Designing a nanobody against a DUF6894 family protein

The target, a DUF6894 family protein from Acetobacteraceae: MPRFFFDIDDGETQSTDEEGTELLDGEAASREATSVLPEIARNRRLGGNRRDLTCDVRNGGGQVIFTTSLSQVGRWLKQPLQEVS

The starting nanobody: QVQLVETGGGLVQTGGSLRLSCKASGRTDDIFAMGWFRQAPGKERDFVAKIRWASGRTTYADSVKGRFTISRDNASNMVYLLMNNLKPEDTAVYYCAAQESFNFLSTSEKAVDYWGQGTQVTVSS

Predicted structure:
């Protein structure tokens, strides 16, 4: 089976996949990339109001053939804590 | 740090069954996958099975597919390996493994962040 490489960027940490994973084809690799981002998001906490996760799929020739992202944006519409002295 | 403790190894006859358990303790919040490797005397440590912690998705080495089943209990931080139809070739020290890195799709031992001490499985003819 062909080998694919999954490079992940969470906006603070970049991970380059040097080992790769054997998968049936590029569509299988795209499904894996799409499935891993929610798993990372579920296991990590961010303190800011914006979170952007990106996964790039590279083939054995080093070409990026698929990219996927997951973005979360929060903002306060009112201050969460407000006191006047 | 994460500590992994295996139990359930032992001596079993060919065709028999055995269940290994692995308890993860310590700072387990960032574990993405857990699994099992094995090492026969004089050989390299080989991948056996792993389970992705959030999704429950499993991956097996071809040599054990259909005979071994990996499962997890998230509440207790336990991972299990049910080994059926055991063969003498399955004789090895079995190691529990855990991955914290984003490269948790890899089945290479180089992608493992934590190892247990190992438990001996011996399959007699």
């Amino acid at each position: 089976m062909p080998r694919f490489f999954f490079d992940i960027d969470d906006g603070e940490t970049q991970s380059t996949d040097e080992e790769g994973t054997e998968l049936l084809d590029g569509e299988a690799a795209s499904r894996e990339a799409t499935s891993v981002l929610p798993e990372i998001a579920r296991n990590r906490r961010l303190g800011g109001n914006r979170r952007d996760l990106t996964c790039d799929v590279r083939n054995g020739g080093g070409q990026v053939i698929f990219t996927t992202s997951l973005s979360q944006v929060g903002r306060w519409l009112k201050q969460p804590l407000q006191e006047v002295s | 740090q994460v500590q992994l403790v295996e139990t359930g190894g032992g001596l079993v006859q060919t065709g028999g069954s055995l269940r290994l358990s692995c308890k993860a303790s310590g700072r387990t919040d960032d574990i993405f996958a857990m699994g099992w490797f094995r090492q026969a005397p004089g050989k390299e440590r080989d991948f056996v099975a792993k389970i992705r912690w959030a999704s429950g998705r499993t991956t097996y080495a071809d040599s054990v597919k259909g005979r071994f089943t990996i499962s997890r209990d998230n509440a207790s931080n336990m991972v299990y390996l049910l080994m059926n139809n055991l063969k003498p070739e399955d004789t090895a020290v079995y190691y529990c493994a855990a991955q914290e890195s984003f490269n948790f799709l890899s089945t290479s031992e180089k992608a493992v962040d934590y190892w247990g001490q190992g438990t001996q499985v011996t399959v007699s003819s």

The site combined a helical face of the target, running from Glu32 to Arg44, with neighboring strands and loops. The binder's CDR1 initially lay against target Ile40 and Asn43, CDR2 faced the acidic Glu32 and Glu39, and CDR3 covered a hydrophobic patch formed by Phe6, Ile8, Val36 and Ile40. Numbering is sequential along each chain, without an antibody scheme.

All structures and outcomes here were computed, not measured. Each mutant was built on and compared with the best design so far, the incumbent.

1. With Phe32Leu + Ala54Glu + Thr107Asn in place, the binder appeared in the model to far outbind the starting design. Leu32 kept phenylalanine's packing on target Ile40 and Asn43, and Asn107, like threonine, made no lasting contact. The longer, polar Glu54 reached beyond target Glu39 to hydrogen-bond with Asn43, while binder Asp30 gained a salt bridge to target Arg44. These polar links probably helped, and the mutant became the incumbent.

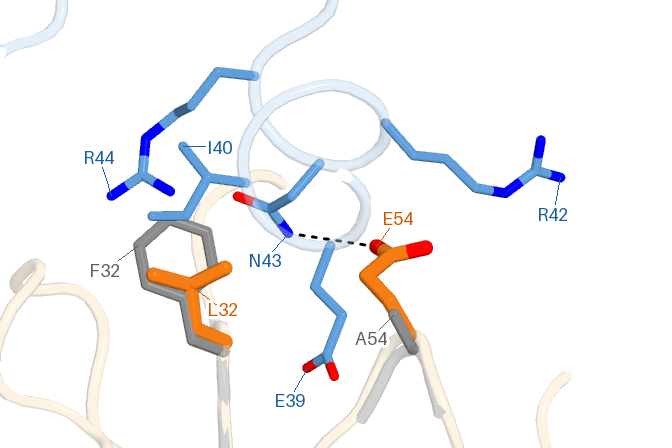
Phe32Leu and Ala54Glu near target Glu39, Ile40, Arg42, Asn43 and Arg44, with old side chains gray, new ones orange and target residues blue. Only one of the repeated predictions is pictured each time, with dashes for its possible hydrogen bonds; a bond that most other predictions lack is treated as absent in the text.

2. Introducing Asp29Ser + Ser55Ala gave a predicted decline in binding. Ser29 lost the backbone hydrogen bond to target Asn43, and Ala55, lacking a hydroxyl, only grazed target Glu39. Binder Glu54 also lost its bond to Asn43, suggesting a looser hold on the helix.

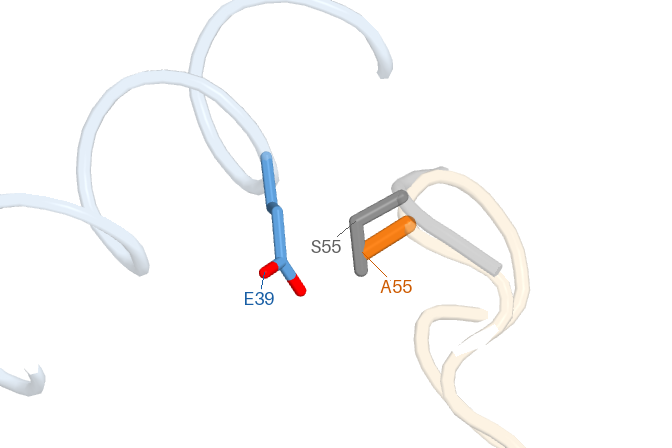
Ser55Ala beside target Glu39.

3. The Arg52Gln + Glu100Asp + Ser106Met substitutions severely compromised predicted affinity. No reliable complex emerged, so the new contacts were unknown. Arg52 had formed salt bridges with target Glu32 and Glu39, which neutral glutamine could not reproduce, though the other substitutions may have contributed.

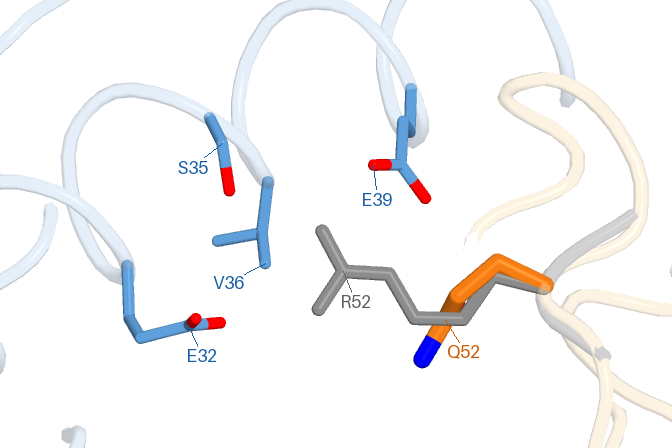
Arg52Gln laid onto the earlier design's pose, near target Glu32, Ser35, Val36 and Glu39.

4. Carrying Asp29Glu + Arg52Asn + Lys110Ser, the binder was predicted to fall far short of the incumbent. Again it could not be placed with confidence. Losing the charge at position 52 was the likely common cause, although Lys110 had also rested against target Glu19.

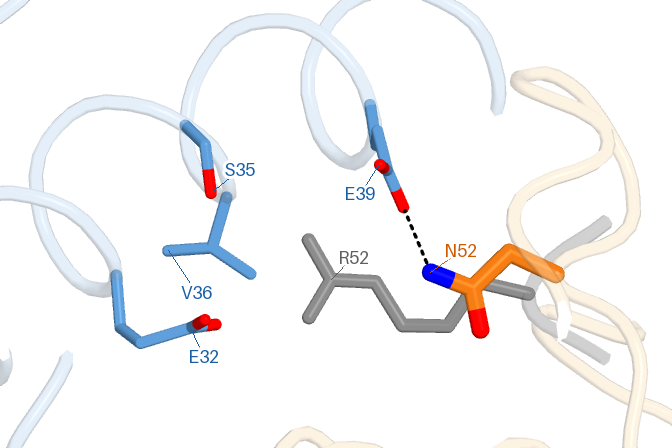
Arg52Asn near target Glu32, Ser35, Val36 and Glu39.

5. Leu32Tyr + Glu100Asp + Phe104Leu brought a steep decline in modelled binding. Tyr32 added a hydrogen bond to target Arg44, but the shorter Asp100 and binder Asp30 both lost hold of that arginine. Leu104 touched target Val36 without reaching Ile40 as phenylalanine had, probably leaving the hydrophobic patch less well covered.

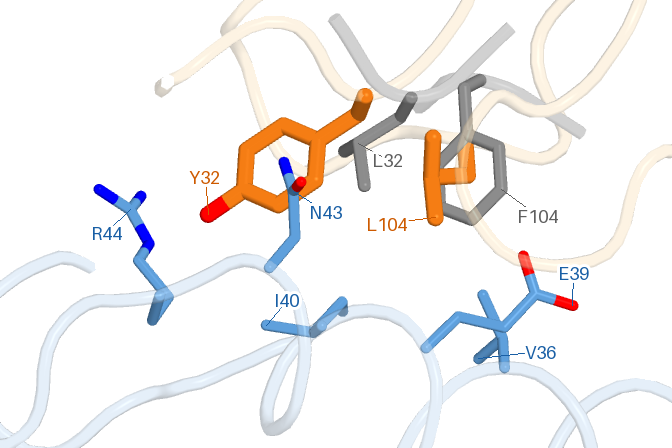
Leu32Tyr and Phe104Leu near target Val36, Glu39, Ile40, Asn43 and Arg44.

6. The Asp30Ile + Arg57Tyr + Glu100Asp substitutions sharply reduced expected affinity. Ile30 made a backbone hydrogen bond to target Arg44 but could not form aspartate's salt bridge, and Tyr57 gave up arginine's salt bridge to target Glu32. Asp100 kept its backbone bond to Arg44, making the lost charge pairs the likelier cause.

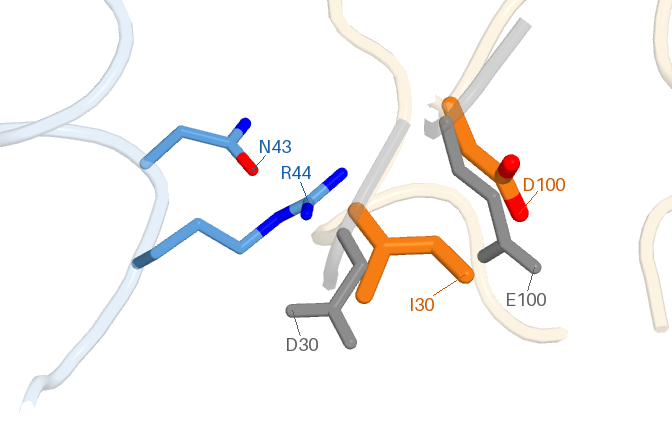
Asp30Ile and Glu100Asp near target Asn43 and Arg44.

7. With Glu54Gln + Ser55Asn + Arg57Lys, the binder appeared to underperform the incumbent in the prediction. These conservative changes preserved the respective polar links to target Asn43, Glu39 and Glu32. The cost may have lain elsewhere: binder Asp30 lost its salt bridge to target Arg44, and Arg52 its hydrogen bond to target Ser35.

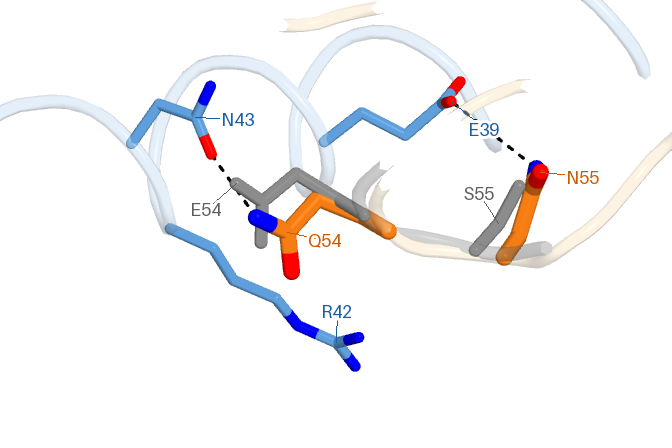
Glu54Gln and Ser55Asn near target Glu39, Arg42 and Asn43.

8. Introducing Phe102Arg + Phe104Val produced a large drop in computed binding. Arg102 formed a salt bridge with target Asp10 and a hydrogen bond with Thr13, but abandoned Ile8 and Ile40. The small Val104 scarcely reached target Val36. New polar bonds apparently could not repay the loss of both aromatic rings from the hydrophobic patch.

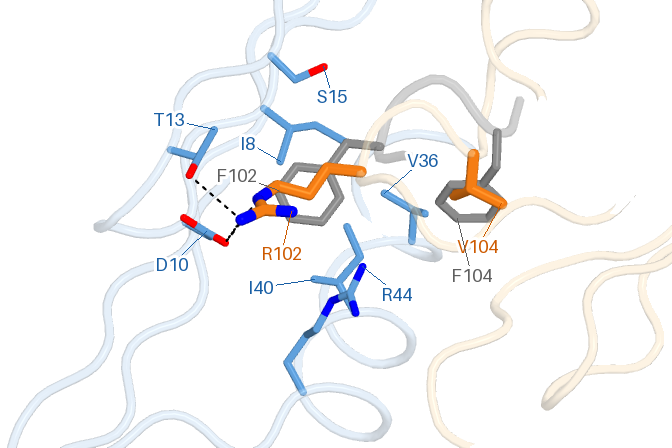
Phe102Arg and Phe104Val near target Ile8, Asp10, Thr13, Ser15, Val36, Ile40 and Arg44.

9. The Ile31Val + Phe102Tyr substitutions boosted predicted affinity. Val31 retained the backbone hydrogen bond to target Asn43. Tyr102 preserved the ring's packing on target Ile8, Asp10, Ser15 and Ile40 and added a hydrogen bond to Asp10. Gaining a polar bond while keeping the ring plausibly explained the result, and this mutant became the incumbent.

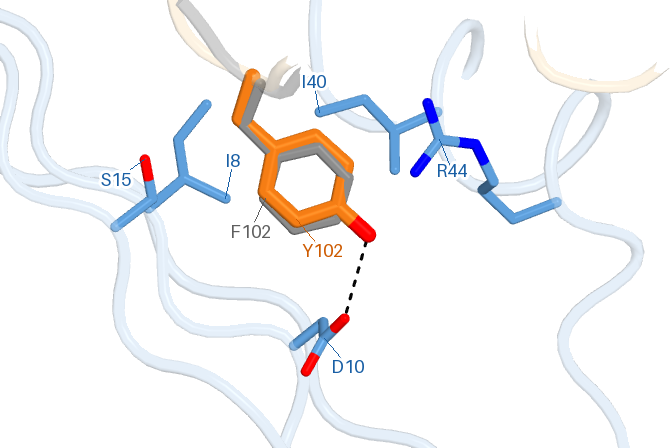
Phe102Tyr near target Ile8, Asp10, Ser15, Ile40 and Arg44.

10. With Asp30Gly + Leu105Ser + Ser106Thr in place, the binder was expected to bind far more weakly than the incumbent. Its position on the target was uncertain. Glycine removed the carboxylate that had paired with target Arg44, and serine removed the hydrophobic side chain that had rested on target Phe6. Either could have been costly.

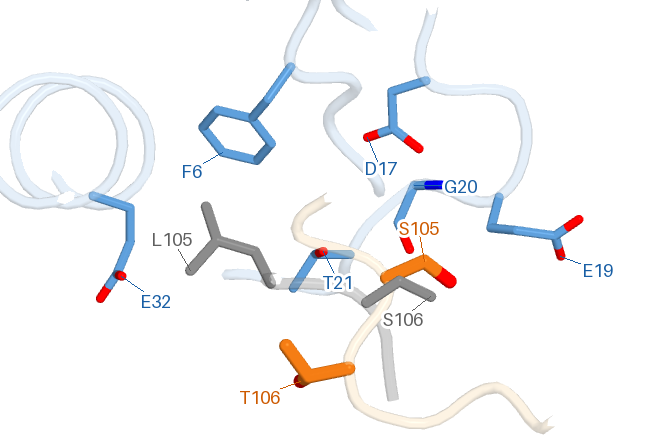
Leu105Ser and Ser106Thr laid onto the earlier design's pose, near target Phe6, Asp17, Glu19, Gly20, Thr21 and Glu32.

11. Asp29Lys + Ser55Asp + Phe104Trp led to a major decline in predicted binding. Without a trustworthy complex, the causes remained speculative. Asp55 may have repelled target Glu39, Lys29 brought positive charge toward the helix's basic end, and tryptophan may have been too bulky against target Val36 and Ile40.

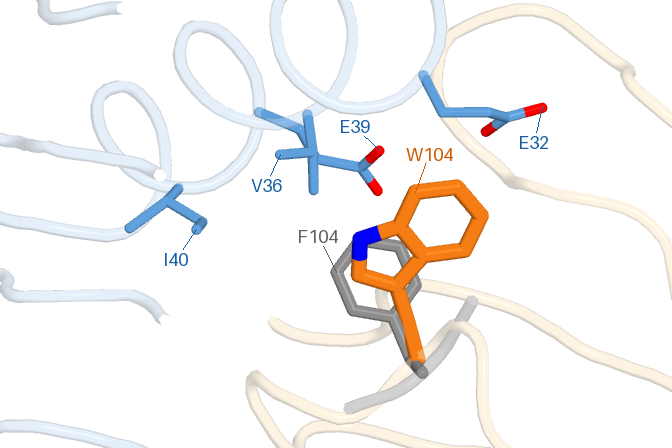
Phe104Trp near target Glu32, Val36, Glu39 and Ile40.

12. The Asp30Asn + Leu32Tyr + Tyr102Phe substitutions greatly weakened modelled affinity. Neutral Asn30 lost target Arg44 and only brushed Asn43, while Phe102 gave up the hydrogen bond to target Asp10. Tyr32 kept leucine's contacts, but binder Val31 and Glu54 lost their bonds to Asn43. Polar anchoring thus seemed to suffer on both helix and loop.

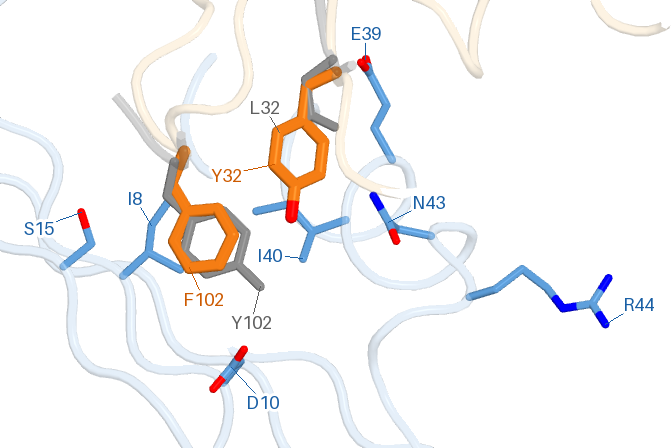
Tyr102Phe and Leu32Tyr near target Ile8, Asp10, Ser15, Glu39, Ile40, Asn43 and Arg44.

13. Bearing Asp30Asn + Arg52Phe + Phe104His, the binder trailed far behind the incumbent in the prediction. No dependable binding arrangement was found. The substitutions removed charged partners for target Arg44, Glu32 and Glu39 and made the ring facing Val36 and Ile40 more polar, so no single cause could be isolated.

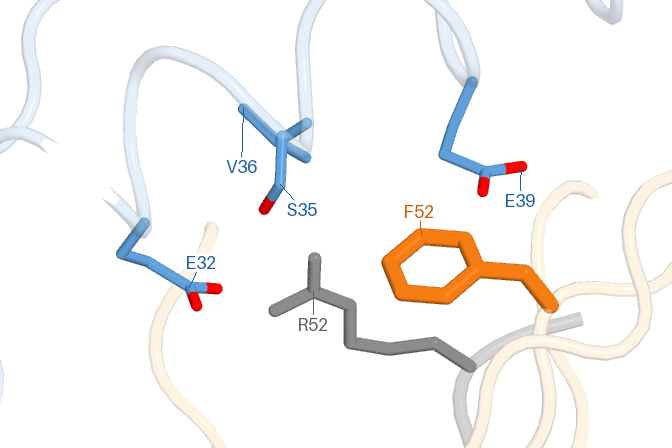
Arg52Phe near target Glu32, Ser35, Val36 and Glu39.

14. Introducing Ser55Phe + Glu100Asn + Ser106Thr yielded a predicted improvement in binding. Phe55 traded serine's hydrogen bond to target Glu39 for broader packing across Pro38, Glu39 and Arg42. Asn100 kept the backbone bond to target Arg44, while Thr106 kept its bond to the target Gly20 backbone and added packing on Glu19. The extra buried surface probably helped, and this mutant became the incumbent.

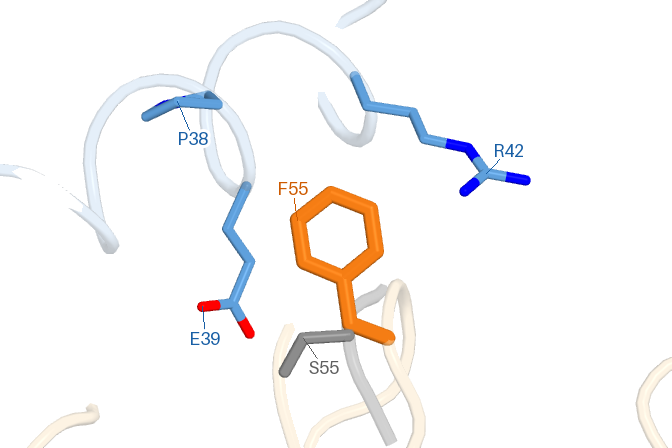
Ser55Phe near target Pro38, Glu39 and Arg42.

15. The Glu54Ala + Phe55Ser + Thr106Ser substitutions heavily compromised computed affinity. All restored starting residues. Ala54 lost glutamate's salt bridge to target Arg42 and hydrogen bond to Asn43. Ser55 regained its bond to target Glu39 but left Pro38 and Arg42, and Ser106 only skimmed the target's Glu19 loop. Together, these positions appeared to matter considerably.

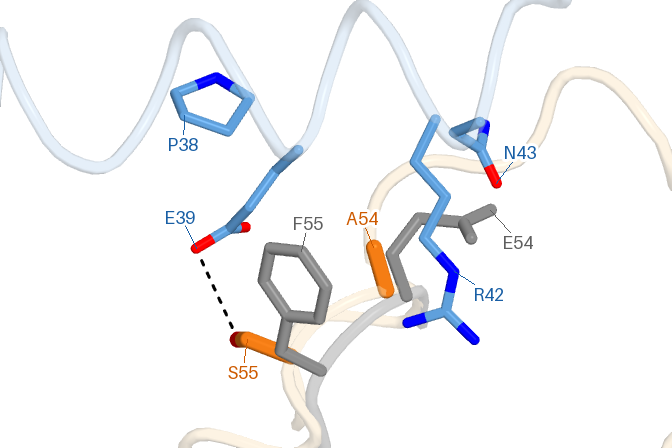
Glu54Ala and Phe55Ser near target Pro38, Glu39, Arg42 and Asn43.

16. With Asn100Gln + Tyr102Glu + Phe104Ile in place, the binder was predicted to underperform the incumbent by a wide margin. Gln100 kept the backbone bond to target Arg44. Glu102 gained a salt bridge to that arginine but placed negative charge beside target Asp10, and Ile104 lost contact with target Ile40. Repulsion and poorer packing probably outweighed the new charge pair.

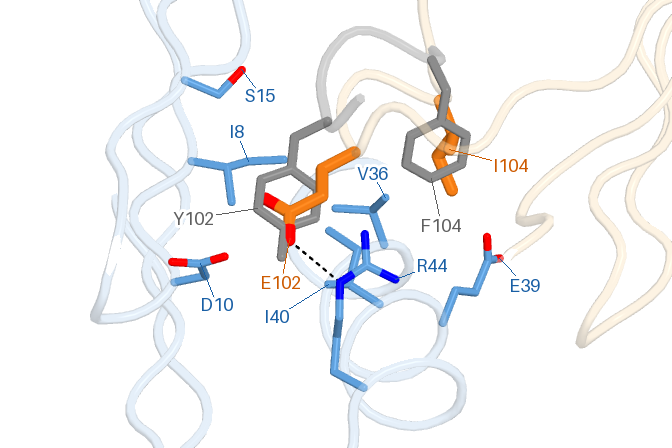
Tyr102Glu and Phe104Ile near target Ile8, Asp10, Ser15, Val36, Glu39, Ile40 and Arg44.

The best design was mutant 14, which also carried the substitutions of mutants 1 and 9. It had a confidently modelled interface and was predicted to bind far better than the starting nanobody.

Its sequence: QVQLVETGGGLVQTGGSLRLSCKASGRTDDVLAMGWFRQAPGKERDFVAKIRWEFGRTTYADSVKGRFTISRDNASNMVYLLMNNLKPEDTAVYYCAAQNSYNFLTNSEKAVDYWGQGTQVTVSS

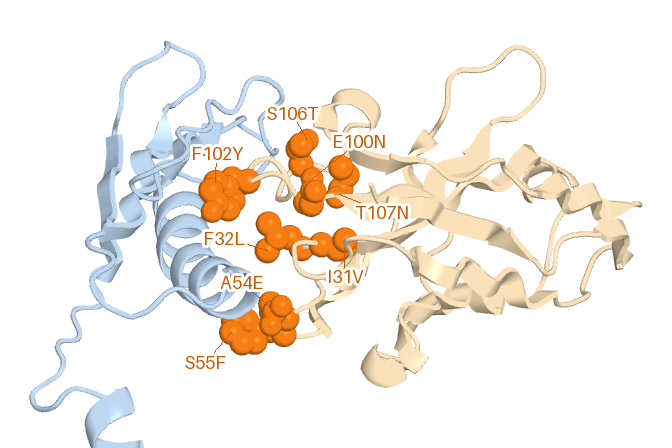
The final complex, with the target pale blue, the binder pale orange and side chains that differ from the start shown as orange spheres.

Because substitutions always came in groups, lessons about single positions remained inferences. Along the target's helix, the predictions favored complementary charges: binder Arg52 and Arg57 facing the acidic Glu32 and Glu39, and binder Asp30 and Glu54 facing the basic Arg44 and Arg42. Binder Phe55 added broad packing around target Pro38.

Over the hydrophobic patch, they favored binder Phe104 on target Val36 and Ile40, and Leu105 on target Phe6. Position 102 suited an aromatic ring, preferably tyrosine, whose hydroxyl could reach target Asp10. The contacts at binder positions 31 and 100 involved backbone bonds and tolerated valine and asparagine, respectively.

The predictions argued against removing the charge of binder Asp30 or Arg52, replacing Phe104 with any of the smaller, larger or more polar residues tried, putting a charge at 102, or placing tyrosine at 32.